# Mutations at an antibody interface with 3-ketosteroid-9-alpha-hydroxylase reductase

The target was the 3-ketosteroid-9-alpha-hydroxylase reductase subunit from Actinomycetes.

Target sequence, possibly a single domain: MAQPGMVTIHLDRKMVSVPLVPGETLLECARRAGLDPPFNCEAGNCGTCMARLTEGGATMRINDALDDSEVADGYILTCQGIPDTPSITVRYE

Starting antibody Fv, numbered sequentially along each chain: VH: EVQLQQSGAELVKPGSSVKISCKTSGDSFSSYFMNWVKQSHGKSLEWIGNIHTYYGTTRYNQKFKGKATLTVDKSSSTAYIQLNSLTSEDSAVYYCAREMTIKVKLGIIDPEYWGQGTTLTVSS VL: DIVMTQSPASLSASVGDTVTITCRASEFIYKSLTWYQQKQGGSPQLLVYAASKLADAVPSRFSGSGSGTQFSLKINRLQPEDFGTYYCQHLHGNFMAFGGGTKLEIK

The predicted pose of the binder on its target:
Amino acid sequence: MAQPGMVTIHLDRKMVSVPLVPGETLLECARRAGLDPPFNCEAGNCGTCMARLTEGGATMRINDALDDSEVADGYILTCQGIPDTPSITVRYE
Amino acid sequence: EVQLQQSGAELVKPGSSVKISCKTSGDSFSSYFMNWVKQSHGKSLEWIGNIHTYYGTTRYNQKFKGKATLTVDKSSSTAYIQLNSLTSEDSAVYYCAREMTIKVKLGIIDPEYWGQGTTLTVSS
Amino acid sequence: DIVMTQSPASLSASVGDTVTITCRASEFIYKSLTWYQQKQGGSPQLLVYAASKLADAVPSRFSGSGSGTQFSLKINRLQPEDFGTYYCQHLHGNFMAFGGGTKLEIK
Repeated sequence: MAQPGMVTIHLDRKMVSVPLVPGETLLECARRAGLDPPFNCEAGNCGTCMARLTEGGATMRINDALDDSEVADGYILTCQGIPDTPSITVRYE
Repeated sequence: EVQLQQSGAELVKPGSSVKISCKTSGDSFSSYFMNWVKQSHGKSLEWIGNIHTYYGTTRYNQKFKGKATLTVDKSSSTAYIQLNSLTSEDSAVYYCAREMTIKVKLGIIDPEYWGQGTTLTVSS
Repeated sequence: DIVMTQSPASLSASVGDTVTITCRASEFIYKSLTWYQQKQGGSPQLLVYAASKLADAVPSRFSGSGSGTQFSLKINRLQPEDFGTYYCQHLHGNFMAFGGGTKLEIK
């Protein structure tokens, strides 16, 4: 594929869209987009990097901070979240 | 219900190459990490590397760079490992293993699955 | 690279015993530690993920604990089907490594 996907990130009333980098976490993507995303955990053990996935899909390898209902509602630990669709939108609180 | 079926045992000569397949059946999802693991007779498990089935991106254990090449065929849900320049030290059982994955919004956890293993014997 | 040091390398026990196997990581890996069981002739099977969470259908007599660099797998009321080899594995970042294994044999 010649065209990468796109990640759209809402943080602090900013909206930034950047090309998706395959295999990059959403937190890494937010940093690459020039944003200052919240973080504290390094392994999926806290909710500080939490955001809401409003468009597209993503997976987590480790989730030790969100309950099942939060994950079903689209909450994601961005330090563990990897996009699995071409277009994805996340919203930090 | 999900199964990872690996190709059959291989007996090959030193210096040759071999390609081992790992076909997934019983699954409607396509986005996961497929790991490959080597186990020499009587020895521990060694991680070779993995491949993301949607993106095709690979990670390799440094020990296996240049020896192993991981690929996927998305349309057939099949992962492959190719081993080049075979020596007797490459004789082992090779496993594929689909990594457990948490699917956001779907509210499901895809469990981990292992293939049955493929025995490779490199003999002159 | 993160090295996983597993002990003991072998362990003899009787049915009904309680056994503990340990795993040490060379670097801090939080709870990113997995335990596998491999019976002779079979593929490895997932027992515990995230240091302490049991995989589906794993009997409650298995329990994992630890975080950081020190981890344990405990098996209560050992059953005949529990004999085999146990491996720890780190799952931190995008890399994996296995411990050397613990062979659990009938006494």

All structures and binding outcomes below were computed, and none has experimental support.

## The heavy-chain loops and neighboring light-chain sites

Step 1 combined heavy-chain H52F/I102V with light-chain S32T. H52 had no steady contact, I102 paired its backbone with target M60 and packed against M60 and N63, and S32 grazed target A43 and I62. The predicted effect was a large improvement, and this variant became the baseline.

F52 packed against target T59 and I82, V102 kept the backbone bond, and T32 grazed target N45. The phenyl ring may have filled an underused nonpolar patch, although its contribution was not isolated.

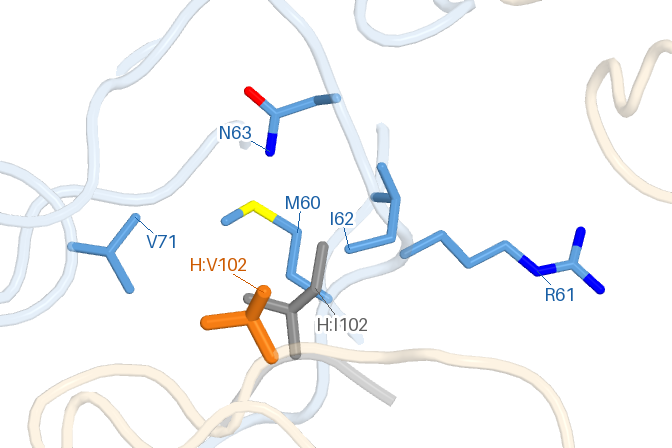
Heavy-chain I102V, with the old side chain in gray, the new one in orange, and target M60, R61, I62, N63 and V71 in blue. Only one of the repeated predictions is pictured each time, with dashes for its possible hydrogen bonds; the text follows the consensus of the predictions, so the two can differ.

Step 2 introduced heavy-chain S31V/T57R. S31 had hydrogen-bonded to target D84, and T57 had rested on target P22. With these mutations, the binder likely ranked far below the baseline, which was retained. No reliable pose emerged, so contacts could not explain the result. A branched nonpolar group beside aspartate or a long charged one beside proline might have fitted poorly.

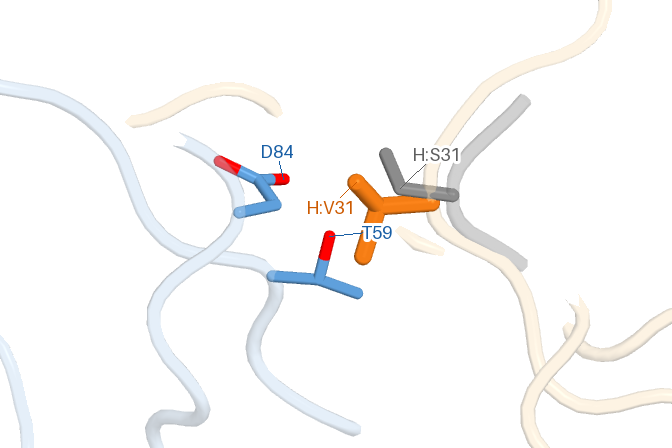
Heavy-chain S31V, laid onto the earlier design's pose, beside target T59 and D84.

Step 3 paired heavy-chain M100Q with light-chain K31R. M100 had packed against target I62, while K31 scarcely reached target D64. The variant was expected to bind about as well as the baseline and was not kept. Q100 only brushed target R61, whereas R31 formed a salt bridge with target D64 and a backbone hydrogen bond to N45. The polar gains may have offset the lost packing.

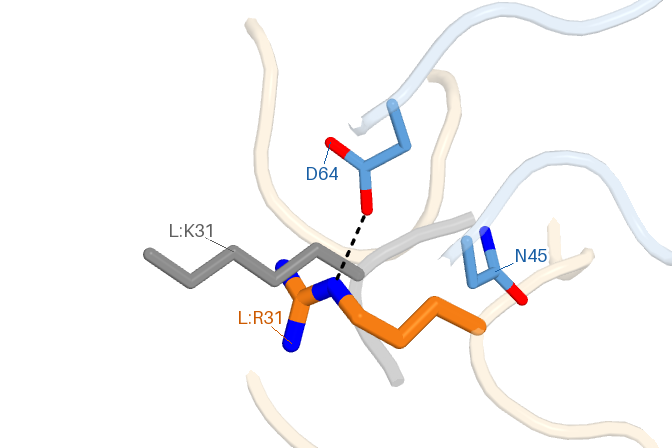
Light-chain K31R with target N45 and D64.

## The tip of CDR-H3 and accompanying sites

Step 4 tested heavy-chain V104Y with light-chain H92F. V104 had sat among target L53, M60, G74 and I76, its backbone bonded to A58, and H92 had skimmed target A43. Predicted binding trailed that of the baseline, and both mutations were dropped.

Y104 kept those contacts, extended to target V71 and Y75, and hydrogen-bonded to the Y75 backbone. F92 packed against target A43. The added contacts did not explain the decline, though fitting tyrosine into a site suited to valine may have caused strain.

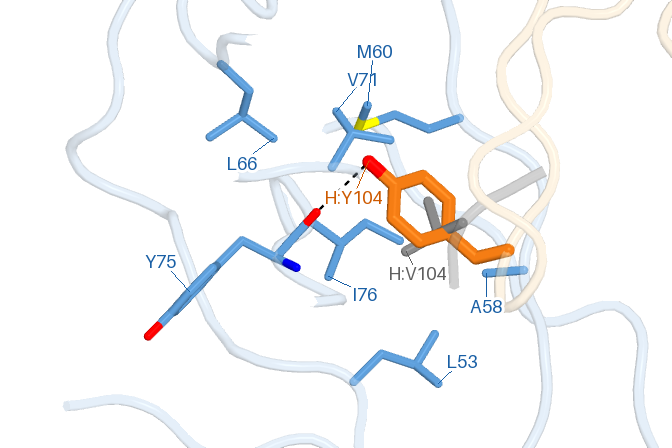
Heavy-chain V104Y among target L53, A58, M60, V71, Y75 and I76.

Step 5 introduced heavy-chain S31A/K105P. S31 had hydrogen-bonded to target D84, and K105 had lain against target L53. The prediction was a probable improvement, and the variant became the baseline.

A31 lightly touched target T59 and D84, P105 skimmed the surface around target G56, V71 and G74, and heavy-chain T101 gained packing against target M60. Neither new side chain made a substantial contact. Proline may have steadied the loop, or alanine may have fitted more easily beside D84.

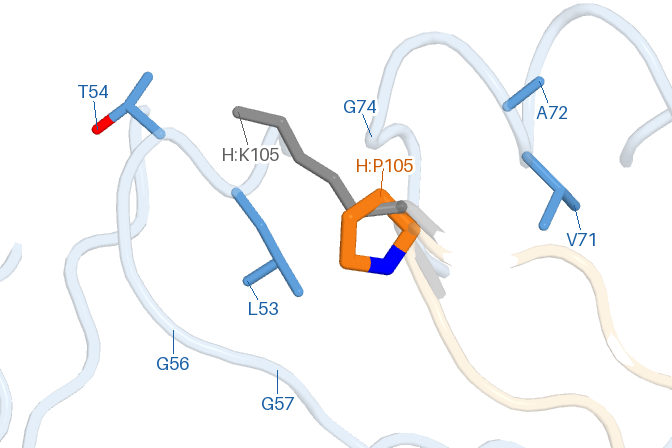
Heavy-chain K105P near target L53, G56, G57, V71, A72 and G74.

## The surface around target N45 and R61

Step 6 made light-chain Y30F/L91V. Y30 had packed against target C41 and N45, and L91 against target R61. With this pair, the binder likely ranked alongside the baseline, which stayed in place. F30 preserved the ring's contacts, suggesting that the hydroxyl was dispensable, while the shorter V91 only grazed target R61 and I62.

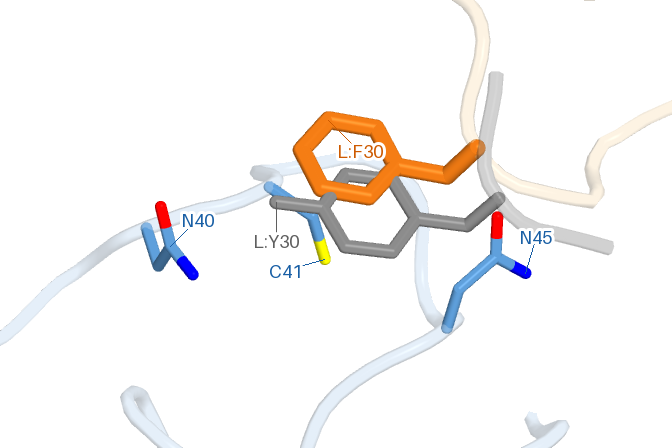
Light-chain Y30F with target N40, C41 and N45.

Step 7 combined heavy-chain Y54H/E99T with light-chain T32W. Y54 had contacted target D84 and bonded to its backbone, E99 had formed a salt bridge with target R61, and T32 had rested on target A43 and N45. The variant was expected to bind about as tightly as the baseline and was set aside.

H54 preserved the D84 contacts and T99 lost the salt bridge. W32 spread across target N45, C46, N63 and L77, while CDR-H3 gained contacts with target R61 and I62. These gains may have compensated for the missing charge pair.

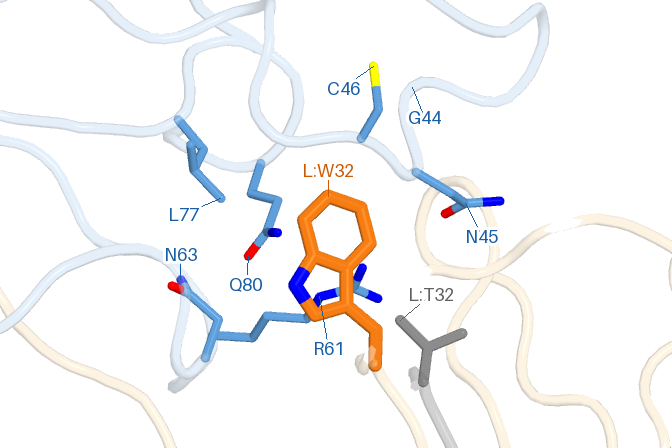
Light-chain T32W near target N45, C46, R61, N63 and L77.

Step 8 tested light-chain K53R/L91V. K53 had formed a salt bridge with target D64, and L91 had leaned on target R61. Modelled binding resembled that of the baseline, and neither mutation was kept. R53 maintained the bridge, as expected for a conserved charge. V91 again loosened contact with R61, suggesting that the leucine's packing mattered little.

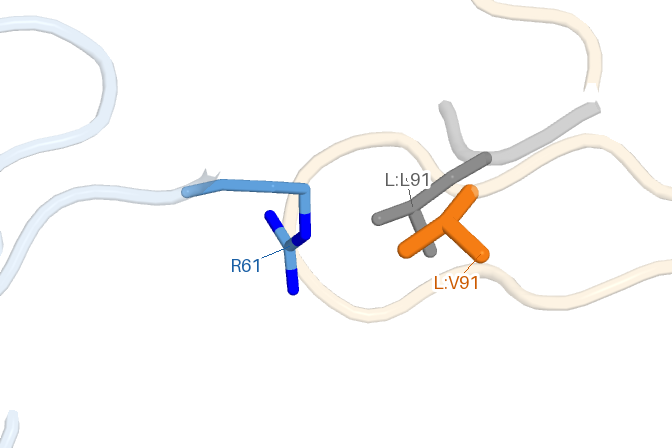
Light-chain L91V beside target R61.

Step 9 joined heavy-chain S30T/V102I with light-chain T32S. S30 had no stable contact, V102 had packed against target M60 and I62, and T32 against target A43 and N45. The prediction indicated little net change, so the baseline stood.

T30 remained unengaged, I102 additionally reached target V71, and S32 hydrogen-bonded to target N45. Valine and isoleucine both paired with the M60 backbone, which may have mattered more than their difference in size.

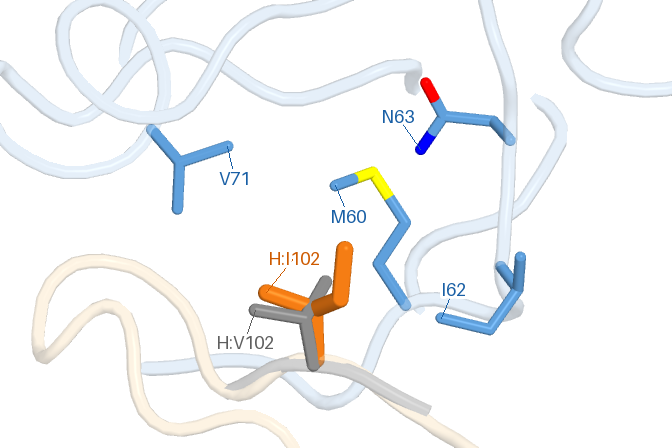
Heavy-chain V102I with target M60, I62, N63 and V71.

Step 10 paired heavy-chain M100Q with light-chain G93N. M100 had contacted target I62, and the G93 backbone had hydrogen-bonded to target R61. With these mutations, the binder likely ranked above the baseline, and both were carried forward.

N93 kept the R61 bond and added hydrogen bonds to target Q80 and the C79 backbone. Q100 again only brushed R61, while light-chain T32 now packed against target I62. Because M100Q had brought no net gain in step 3, the asparagine amide was the likelier contributor, although it was never tested alone.

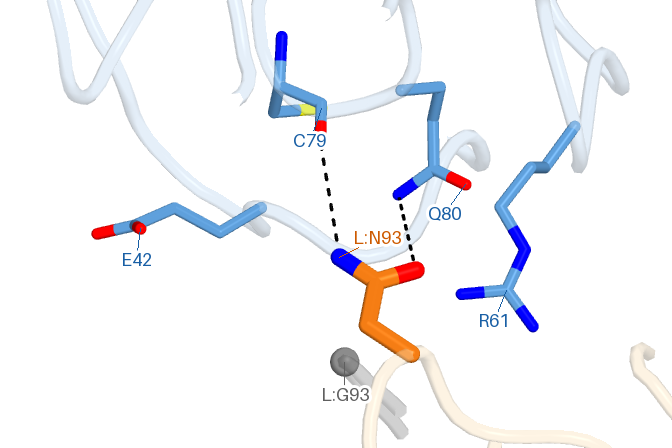
Light-chain G93N with target E42, R61, C79 and Q80.

## CDR-H1, CDR-L1 and the flanks of CDR-H3

Step 11 combined heavy-chain S28T/T101V with light-chain K31R. S28 had no lasting contact, T101 had packed against target T59, and K31 had grazed target N45. The variant was expected to match the baseline and was not adopted.

T28 stayed unengaged and V101 retained the T59 contact. Salt bridges formed from R31 to target D64 and from heavy-chain K103 to target D84. The cost of removing water from these charges may have cancelled their attraction.

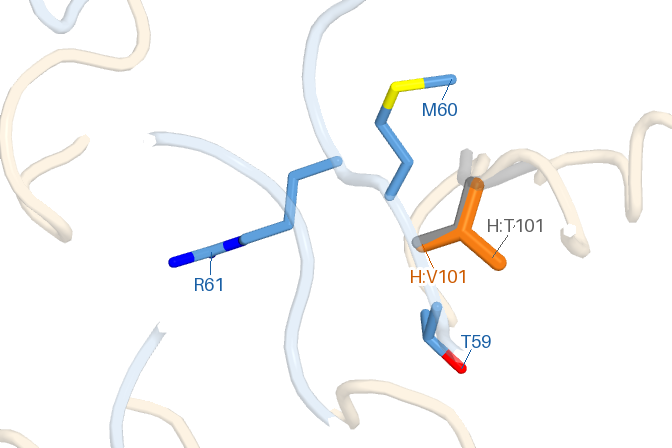
Heavy-chain T101V with target T59, M60 and R61.

Step 12 tested heavy-chain A31L with light-chain Y30F. In this baseline, A31 had packed against target D84, and Y30 against target C41 and N45. Computed binding fell short of the baseline, and the pair was discarded.

Both new residues kept those contacts, but heavy-chain Y55 lost packing against target P83 and heavy-chain K103 lost its hydrogen bond to target T59. Since Y30F had been tolerated in step 6, crowding by leucine was the more plausible cause, consistent with the result for the valine-containing variant in step 2.

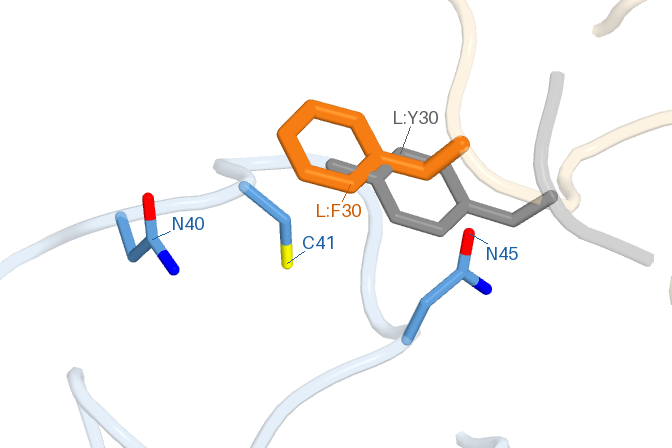
Light-chain Y30F beside target N40, C41 and N45.

Step 13 introduced heavy-chain T101V/L106T. T101 had rested on target T59, and L106 had no steady partner. The predicted effect was roughly neutral, leaving the baseline unchanged. V101 held the same contact and T106 remained unengaged. The heavy-chain K103 bridge to target D84 reappeared, and light-chain N93 bonded to the backbone of target E42. Shape seemed to matter more than the hydroxyl at heavy-chain position 101.

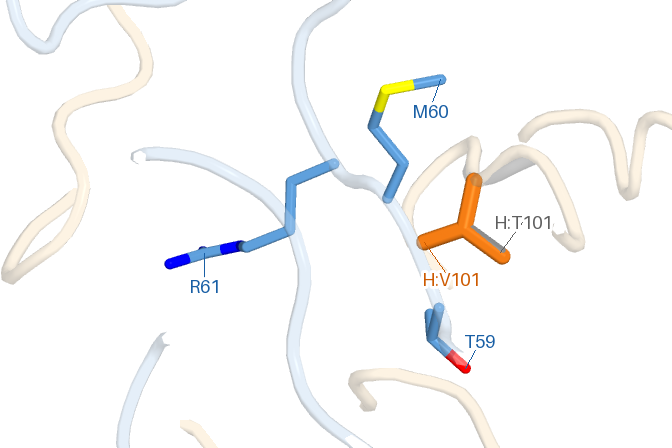
Heavy-chain T101V alongside target T59, M60 and R61.

Step 14 paired heavy-chain S28T with light-chain K31R. S28 had lacked a stable contact, and K31 had just reached target N45. The binder likely ranked level with the baseline, which was retained. T28 gained no partner, while R31 hydrogen-bonded to target N45 and D64 and formed a salt bridge with the latter. Polar contacts here again appeared to add little, perhaps because water competed for them.

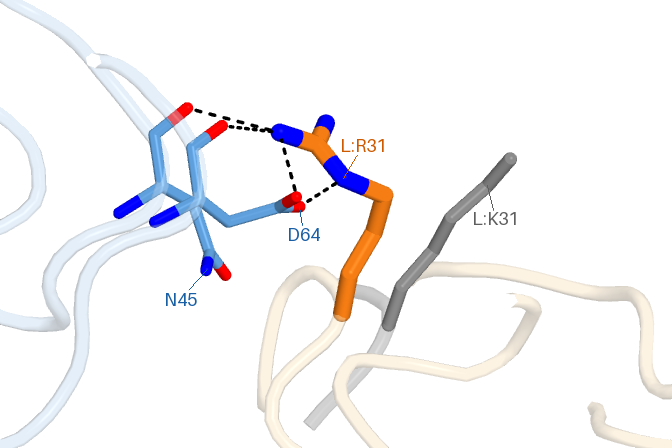
Light-chain K31R beside target N45 and D64.

Step 15 combined heavy-chain V102I with light-chain T32Y. V102 had packed and paired backbones with target M60, and T32 had contacted target I62. The variant was expected to bind less tightly than the baseline and was dropped.

I102 kept the M60 contacts, and Y32 hydrogen-bonded to the backbone of target A43, G44 and N45. However, light-chain N93 lost its bonds to target R61, C79 and Q80. Tyrosine may have displaced that network. Bulk alone was an incomplete explanation, since tryptophan had been tolerated here before N93 was introduced.

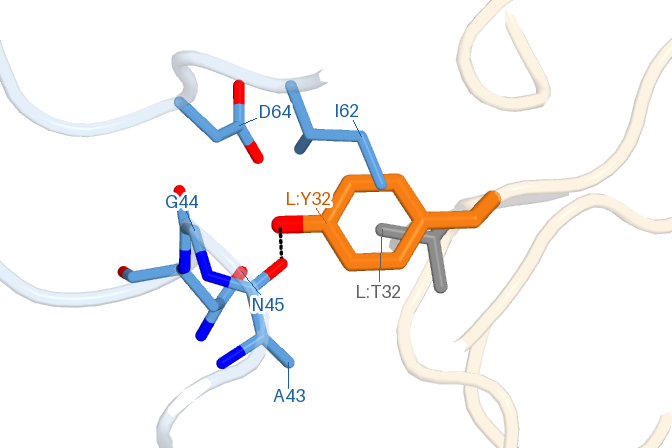
Light-chain T32Y among target A43, G44, N45, I62 and D64.

## The whole interface

The best design came from step 10 and was predicted to bind far better than the start. It carried heavy-chain S31A/H52F/M100Q/I102V/K105P and light-chain S32T/G93N.

Final sequence: VH: EVQLQQSGAELVKPGSSVKISCKTSGDSFSAYFMNWVKQSHGKSLEWIGNIFTYYGTTRYNQKFKGKATLTVDKSSSTAYIQLNSLTSEDSAVYYCAREQTVKVPLGIIDPEYWGQGTTLTVSS VL: DIVMTQSPASLSASVGDTVTITCRASEFIYKTLTWYQQKQGGSPQLLVYAASKLADAVPSRFSGSGSGTQFSLKINRLQPEDFGTYYCQHLHNNFMAFGGGTKLEIK

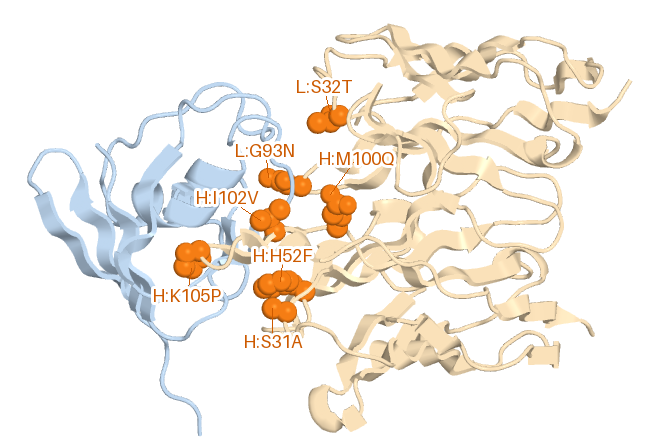
The final complex, with the target in pale blue, the binder in pale orange, and side chains that differ from the start as orange spheres.

The predictions favored a CDR-H3 that paired its backbone with target A58 and M60, with valine or isoleucine at heavy-chain 102 and valine at 104. Proline at 105 was favored together with alanine at heavy-chain 31. Heavy-chain aromatics F33, F52, Y54 and Y55 covered the surface around target I82, P83 and D84. Heavy-chain E99 balanced the charge of target R61, and light-chain N93 linked target R61, C79 and Q80 through hydrogen bonds.

Because mutations were always tested in groups, the features to avoid remained inferences. The predictions disfavored variants with larger aliphatic residues at heavy-chain 31 (one also carrying heavy-chain T57R), the pairing of heavy-chain Y104 with light-chain F92, and tyrosine at light-chain 32 in the presence of N93. Extra salt bridges brought no clear predicted gain.